# Antibody Fv design against an anti-sigma factor antagonist

This site on the anti-sigma factor antagonist mixes hydrophobic side chains with long, positively charged ones and stretches of exposed backbone. A binder has to cover the nonpolar surface while giving the nearby polar groups either partners or access to water.

Target sequence: MQVIESGVEDLNLAALEGRLDTATVPAVEQDLLALVKGKGLVLDLSGVRFVSSAGLRVLLKAAKAARAGGSGFAACGLQPAVHEVFEIGGFLQIIPTFATRGEAIAALR

Starting Fv: VH: QVQLVQSGAEVKKPGSSVKVSCKASGGFDIYYGISWVRQAPGQGLEWMGGIDFLLEELNYAQKFQGRVTITADESTSTAYMELSSLRSEDTAVYYCARVLSLGYEFDFWGQGTLVTVSS VL: DIVMTQSPDSLAVSLGERATINCKSSQSLLYRFNGKNGLAWYQQKPGQPPKLLIYWADKRESGVPDRFSGSGSGTDFTLTISSLQAEDVAVYYCQQIYDELITFGQGTKVEIK

The two are predicted to dock like this:
Amino acid sequence: MQVIESGVEDLNLAALEGRLDTATVPAVEQDLLALVKGKGLVLDLSGVRFVSSAGLRVLLKAAKAARAGGSGFAACGLQPAVHEVFEIGGFLQIIPTFATRGEAIAALR
Amino acid sequence: QVQLVQSGAEVKKPGSSVKVSCKASGGFDIYYGISWVRQAPGQGLEWMGGIDFLLEELNYAQKFQGRVTITADESTSTAYMELSSLRSEDTAVYYCARVLSLGYEFDFWGQGTLVTVSS
Amino acid sequence: DIVMTQSPDSLAVSLGERATINCKSSQSLLYRFNGKNGLAWYQQKPGQPPKLLIYWADKRESGVPDRFSGSGSGTDFTLTISSLQAEDVAVYYCQQIYDELITFGQGTKVEIK
């Protein structure tokens, strides 16, 4: 997981790569949940080619934490396979998604 | 198409327990959970708790904490709600309802199970 | 817990007339991260389970007639039946869908005048 400067106060930006599944989630979960607490978070998923139920669980935990703390949470750059997983599960309406980082940042500003 | 089919009406004595079942025709969908809502005669809706399959979470209303246990069996696509230490005020219709993770609205409801607690 | 308070407790409305039901929450239901309000409305006819009408304060569930609409934001919400029909006689409930500790309003009974 790479943390990137957003250029916006109170807004974190992070990028993930590869897979979000049972094998990879333990390496990122604690850091991801910490990033969404106290500040908003834009999560760039453009490098993510697969999300399992374990990956979805972590993303929904982040969304839940954002609701509880009153901070923003958005994703961007969903590849078609990942977008389909979000769409089938009804999560496009729970986690705001955008084509680019810039659009996601603007939405949470 | 989802249907939630609940077990039949029960008559119970005070101090006993009841276990109501809720079977999802067509199976459980991992993106949804099951909540339990009761309604005493002539009264409003009261949420008891729910299980979320994707988040792997169980939540109980404070009022029922310690008396309610919610479980699910994936092999039979059946959720269960057990209420212990029954009192006459627990007489109600008990509903199961389907809920999307983090959506919290109940888009499909079971037919209801009448539980009558009398001595 | 988020307390949901409906008003009135009951109302009588002539056929074809407008029915208005209010729901007030003890805290804001506005999701900052998507600009939506976490509120749902249900209809319950005698002897039947509740039926979802409206979610996110103003989105009509599939198959719900156009005469039902939801509005409001923050702490104050309204369900409107633009032209009451005989089959609309029911008890209506609001529900916050803001957090996992679910709460309902006490219900509003709608009758024909």

HC and LC mark the binder's heavy and light chains, numbered sequentially rather than by an antibody scheme. However plausible they look, all structures and binding effects here are computed, not measured. Each variant is built on and compared with the current lead, initially the starting Fv.

1. HC Y104L is predicted to bind worse. In CDR-H3, HC Tyr104 only grazes target Arg67, yet the leucine variant cannot be placed reliably on the target. So light a contact does not explain the loss; the ring may help support the loop.

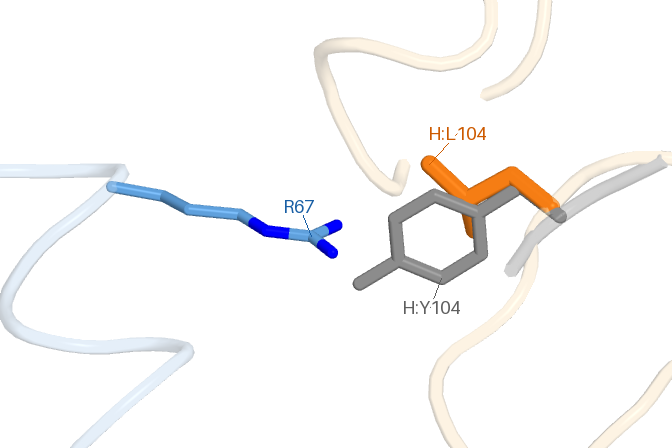
HC Y104L is overlaid on the earlier pose near target Arg67, with the old side chain gray, the new one orange and the target's residues blue. These views use one predicted model apiece and draw its polar contacts as dashes; only those that persist from model to model count as bonds in the text.

2. With HC Y31D, computed binding goes down sharply. HC Tyr31 in CDR-H1 rests against target Leu56, Gly89 and Phe91, whereas the aspartate variant has no well-defined binding mode. A likely reason is the cost of stripping water from a carboxylate beside this nonpolar patch.

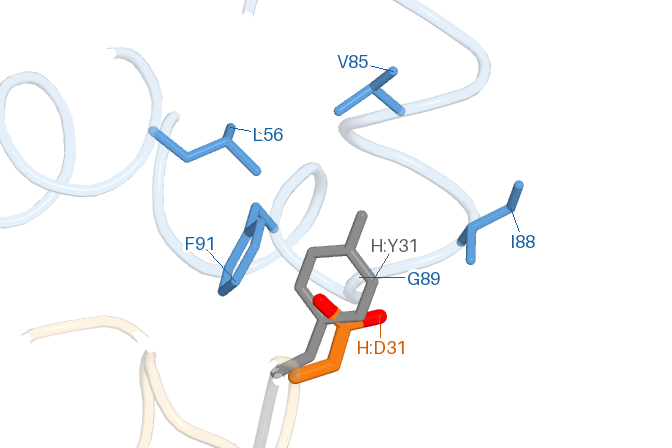
HC Y31D is overlaid on the earlier pose beside target Leu56, Gly89 and Phe91.

3. HC L54I/S101M is predicted to destabilize the complex severely. HC Leu54 in CDR-H2 lies against target Ser53, Leu56, Leu60 and Phe91 and makes a backbone hydrogen bond to Arg57. HC Ser101 just brushes target Leu60, Phe91 and Ile94. The variant's placement is uncertain. Methionine may be too large for the serine's space, but the two substitutions are not tested separately.

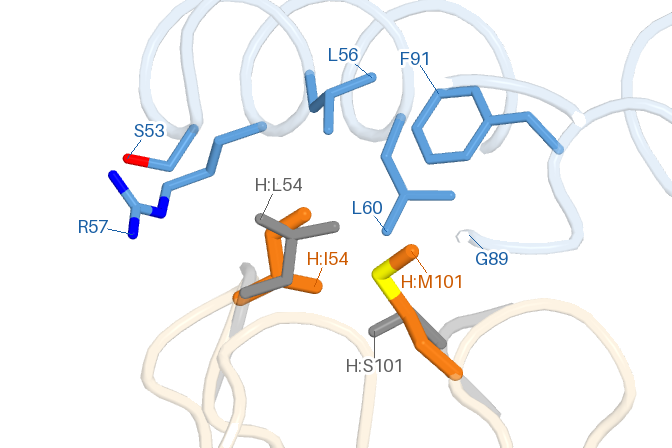
HC L54I/S101M is shown with target Ser53, Leu56, Arg57, Leu60 and Phe91.

4. HC E57W is computed to be strongly unfavorable. HC Glu57 in CDR-H2 forms a salt bridge with target Lys64, and no dependable pose emerges with tryptophan. A bulky neutral ring cannot replace that charge pairing and may also crowd the site.

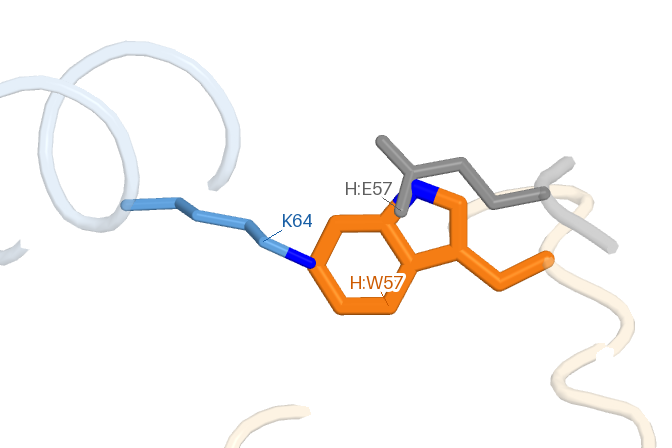
HC E57W is shown beside target Lys64.

5. HC L55Y/L100V/S101G is expected to hurt binding badly. In the current lead, HC Leu55 meets target Leu60, HC Leu100 meets target Gly90, and HC Ser101 skims the hydrophobic patch. The variant has no trustworthy pose, so the cause is unresolved: added bulk, shorter reach and a more flexible CDR-H3 are all candidates.

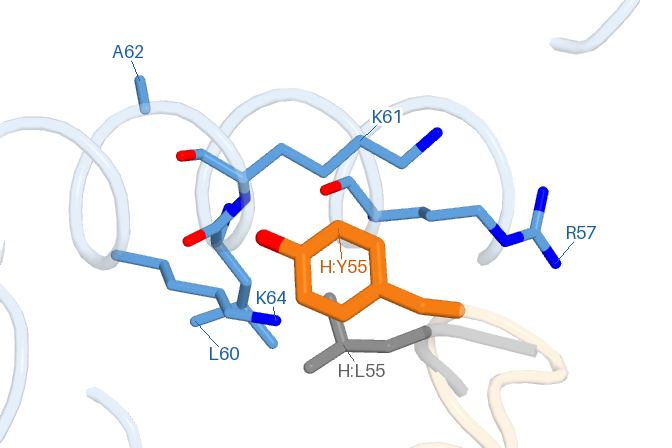
HC L55Y is overlaid on the earlier pose near target Arg57, Leu60, Lys61 and Lys64.

6. HC L54Y with LC E100D is predicted to bind far worse. Tyrosine may overfill the space HC Leu54 occupies among target Leu56, Leu60 and Phe91. Aspartate shortens the CDR-L3 side chain that forms a salt bridge with target Lys64. Either could matter, and the modelled complex is too uncertain to tell. The starting Fv remains the current lead.

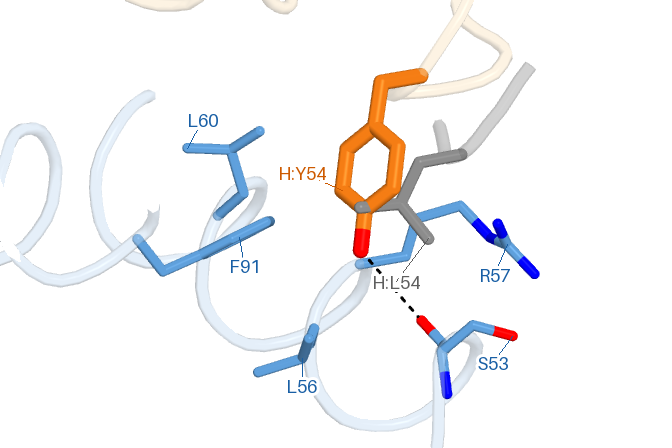
HC L54Y is shown among target Ser53, Leu56, Arg57, Leu60 and Phe91.

7. With HC Y31N and LC Y31L, computed binding goes up, and this variant becomes the current lead. HC Asn31 keeps contact with target Phe91 but gives up Leu56 and Gly89. In CDR-L1, LC Leu31 still lies against target Arg67, without the tyrosine's hydrogen bond, while LC Phe33 newly reaches target Ile94. These contacts do not clearly explain the gain, and neither substitution can be credited alone. Still, asparagine is about the size of aspartate, which suggests that charge was the problem in HC Y31D.

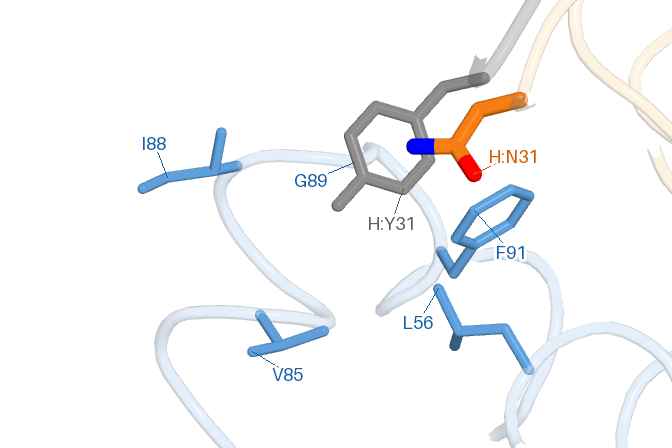
HC Y31N is shown beside target Leu56, Gly89 and Phe91.

8. HC L100I with LC R32Y is computed to be highly unfavorable. HC Ile100 touches target Gly90 and Phe91, as the leucine does. LC Arg32, however, lies against target Gly70 and hydrogen-bonds to its backbone, whereas LC Tyr32 makes no lasting contact. LC Leu31 also loses target Arg67. This points to a loosened CDR-L1, though the isoleucine may contribute.

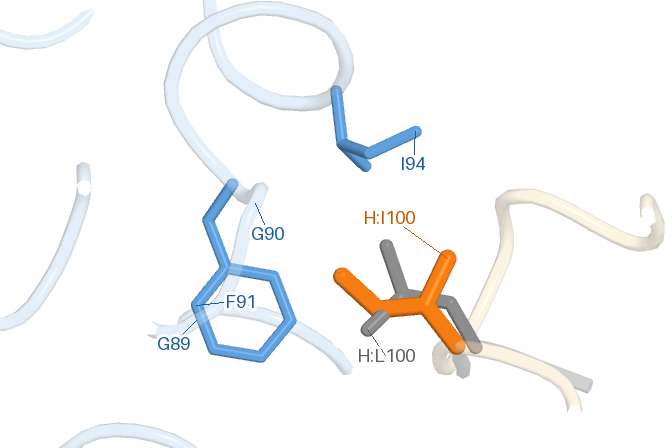
HC L100I is shown with target Gly89, Gly90, Phe91 and Ile94.

9. HC L100F with LC K36R is predicted to destabilize the complex. HC Phe100 retains target Gly90 and Phe91 and adds Ile94, while neither side chain at LC 36 engages the target steadily. Elsewhere, LC Arg32 picks up target Ser71, but the salt bridge from LC Glu100 to target Lys64 disappears. The added packing may not repay that lost charge pair.

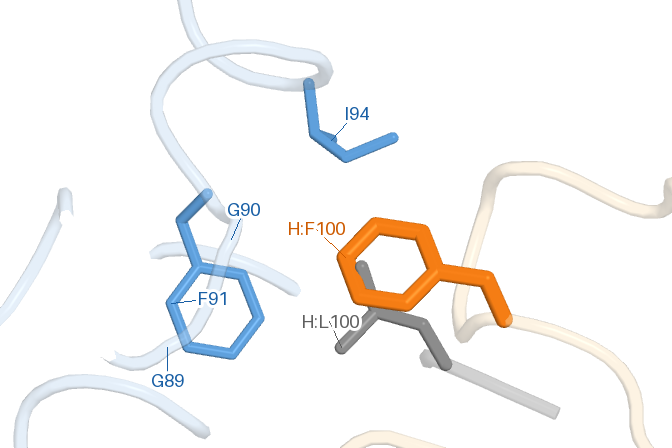
HC L100F is shown with target Gly89, Gly90, Phe91 and Ile94.

10. HC I30M with LC E100T is expected to hurt binding. HC Met30 keeps the isoleucine's contact with target Ser53, but LC Thr100 loses the salt bridge to target Lys64. That lysine gains a bridge to HC Asp52 and contact with HC Leu55, while HC Leu100 comes away from target Gly90 and Phe91. The new interactions appear to be an incomplete replacement.

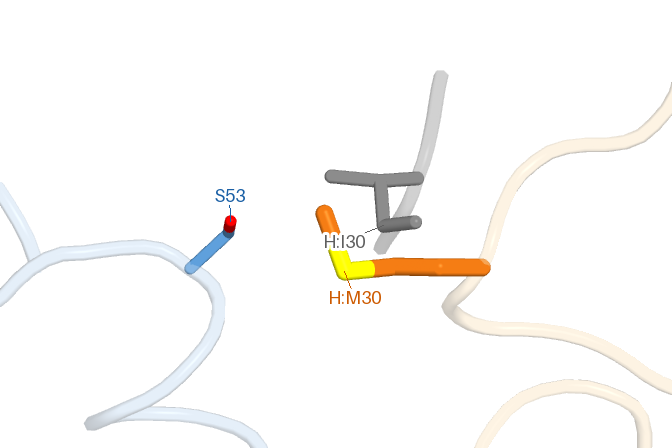
HC I30M is shown beside target Ser53.

11. For HC L102V, computed binding goes down steeply. HC Leu102 in CDR-H3 sits among target Leu60, Lys64 and Ile94 and makes a backbone hydrogen bond to Arg67. The valine variant finds no reliable pose. Being shorter and branched next to the backbone, valine probably cannot fill the same space and may disturb the loop.

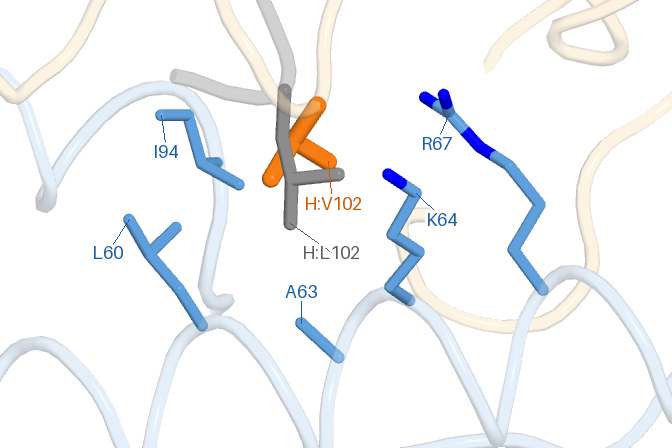
HC L102V is shown among target Leu60, Ala63, Lys64, Arg67 and Ile94.

12. LC F33Y is predicted to stabilize the complex and is carried forward. The ring keeps its contacts with target Arg67, Ile94 and Pro96 and adds Ala66. LC Tyr33 also hydrogen-bonds to target Arg67 and to the backbone of Ile94, and neighboring LC Asn34 now meets target Pro96. Since only a hydroxyl is added, the gain plausibly comes from satisfying polar groups without sacrificing aromatic packing.

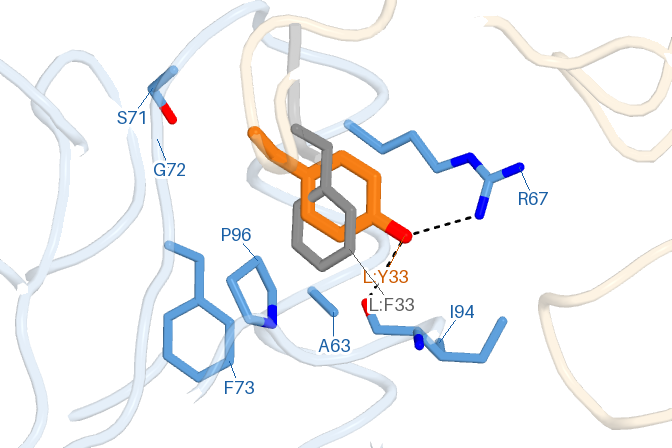
LC F33Y is shown with target Arg67, Gly72, Ile94 and Pro96.

13. HC L54I/G103A is predicted to bind better and becomes the current lead. HC Ile54 keeps target Arg57 and Leu60 and gains Leu56, but loses Ser53, Phe91 and the backbone hydrogen bond to Arg57. HC Ala103 lightly touches target Arg67 as well as the Ile94 that glycine brushes. The contacts offer no clear explanation, although alanine may stiffen CDR-H3. The result casts suspicion on HC S101M in variant 3, with the caveat that the background differs.

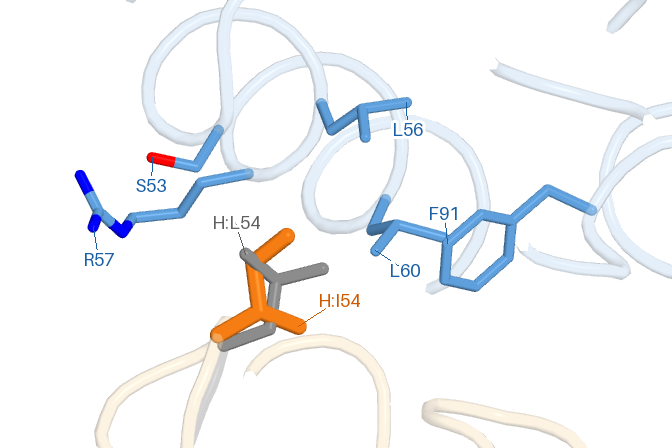
HC L54I is shown among target Ser53, Leu56, Arg57, Leu60 and Phe91.

14. HC E105S with LC R32K/Y55W is computed to be favorable, and all three substitutions are kept. HC 105 has no steady target contact before or after, and LC Lys32 preserves the arginine's contact with target Gly70. In the framework, LC Trp55 reaches target Gln93, which the tyrosine does not hold. LC Trp56 gains a hydrogen bond to the backbone of that glutamine, LC Lys59 settles against it, and HC Ile30 regains target Ser53. The larger ring may organize this edge of the interface, but its effect is not isolated.

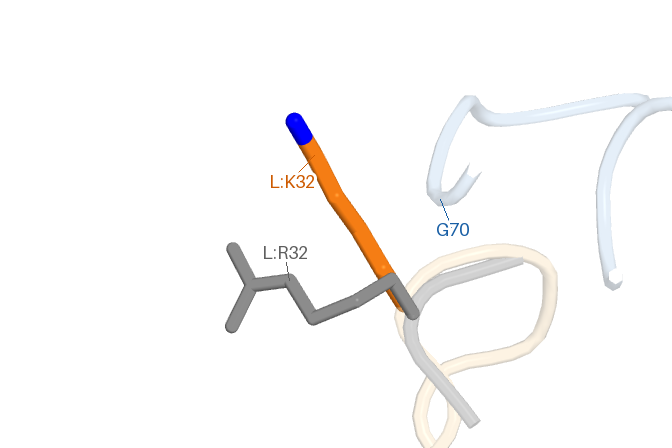
LC R32K is shown beside target Gly70.

15. With HC I30P/A103G and LC W55Y, computed binding goes down. HC Pro30 loses target Ser53, while HC Gly103 skims target Ile94 much as alanine does. LC Tyr55 retains contact with target Gln93 here, but LC Lys36 loses its hydrogen bond to that residue. HC Leu100 gains target Ile94. Proline and glycine both alter backbone preferences, so loop shape may matter alongside the lost contacts.

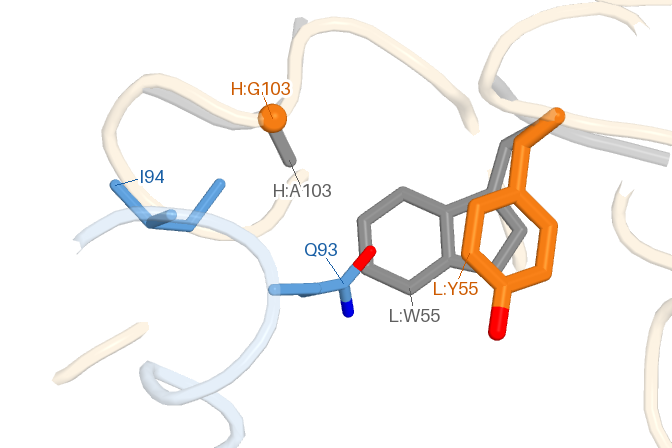
LC W55Y and HC A103G are shown with target Gln93 and Ile94.

16. HC Y104K with LC W55Q is predicted to bind worse. HC Tyr104 rests against target Arg67 in the current lead, whereas lysine hardly touches it and brings a like charge nearby. LC Gln55 loses target Gln93. LC Trp56 gains contact with target Ile94 but loses its hydrogen bond to Gln93. Also gone are the LC Tyr33 hydrogen bond to target Arg67 and the HC Ile30 contact with target Ser53. One or both replaced rings may support the surrounding interface.

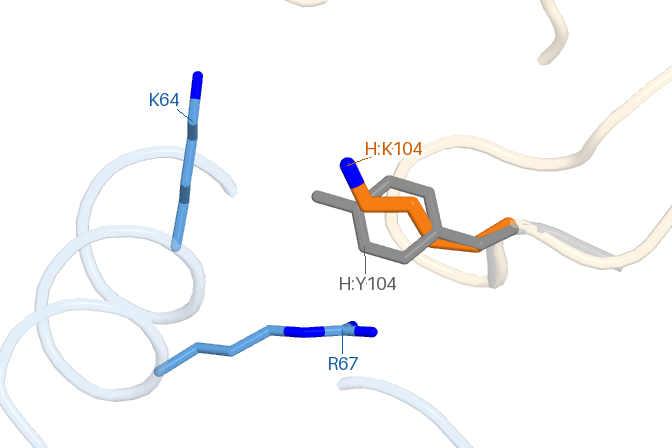
HC Y104K is shown with target Lys64 and Arg67.

17. HC Y32H/L100V with LC Y98R is predicted to destabilize the complex greatly. HC His32 loses a faint contact with target Gly89, and HC Val100 no longer reaches target Gly90 or Phe91. LC Arg98 keeps the backbone hydrogen bond to target Arg67, but LC Tyr33 loses its own bond to that residue. The LC Trp56 hydrogen bond and LC Lys59 contact at target Gln93 also vanish. Lost packing and added positive charge near a basic surface are plausible causes that cannot be separated here.

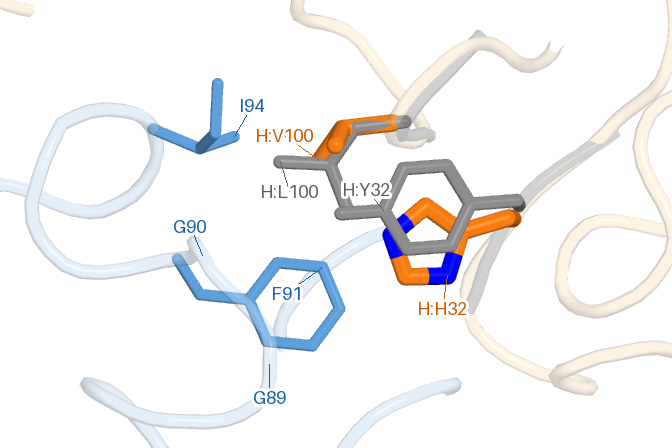
HC Y32H/L100V is shown with target Gly89, Gly90, Phe91 and Ile94.

The best design overall is variant 14, which is predicted to bind far better than the starting Fv. It carries HC Y31N/L54I/G103A/E105S and LC Y31L/R32K/F33Y/Y55W.

Final Fv: VH: QVQLVQSGAEVKKPGSSVKVSCKASGGFDINYGISWVRQAPGQGLEWMGGIDFILEELNYAQKFQGRVTITADESTSTAYMELSSLRSEDTAVYYCARVLSLAYSFDFWGQGTLVTVSS VL: DIVMTQSPDSLAVSLGERATINCKSSQSLLLKYNGKNGLAWYQQKPGQPPKLLIWWADKRESGVPDRFSGSGSGTDFTLTISSLQAEDVAVYYCQQIYDELITFGQGTKVEIK

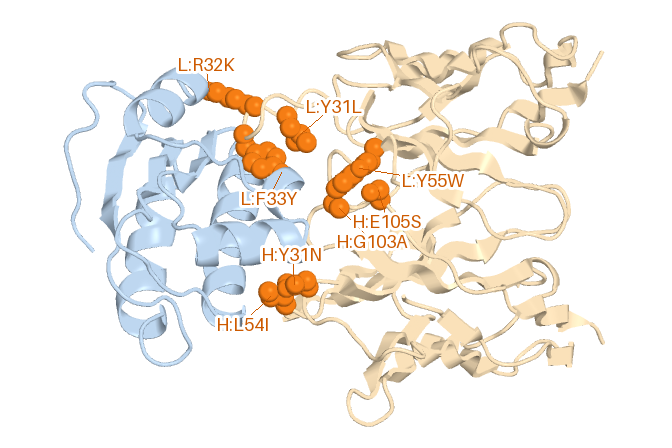
The final complex is shown with the target pale blue, the binder pale orange and the side chains that differ from the start as orange spheres.

The predictions favor aliphatic side chains over the target's hydrophobic patch of Leu56, Leu60, Phe91 and Ile94: isoleucine or leucine at HC 54, and leucine at HC 55, 100 and 102. The evidence is most direct for HC Leu102, since the others change only in combination. They also favor glutamates at HC 57 and LC 100 near target Lys64, although only the former retains its salt bridge in the final model.

Around target Arg67, the preferred arrangement uses the rings of HC Tyr104 and LC Tyr33, the latter's hydroxyl, and backbone hydrogen bonds from HC Leu102, LC Ile97 and LC Tyr98. At the edges, the favored combinations put neutral asparagine at HC 31 against target Phe91, lysine or arginine at LC 32 against target Gly70, and tryptophan at LC 55 against target Gln93.

The predictions argue against a negative charge at HC 31, valine at HC 102, removal of the ring at HC 104, and loss of the acidic partners of target Lys64. More tentatively, they disfavor extra bulk at HC 54, 55 or 101 and new positive charge near target Arg67.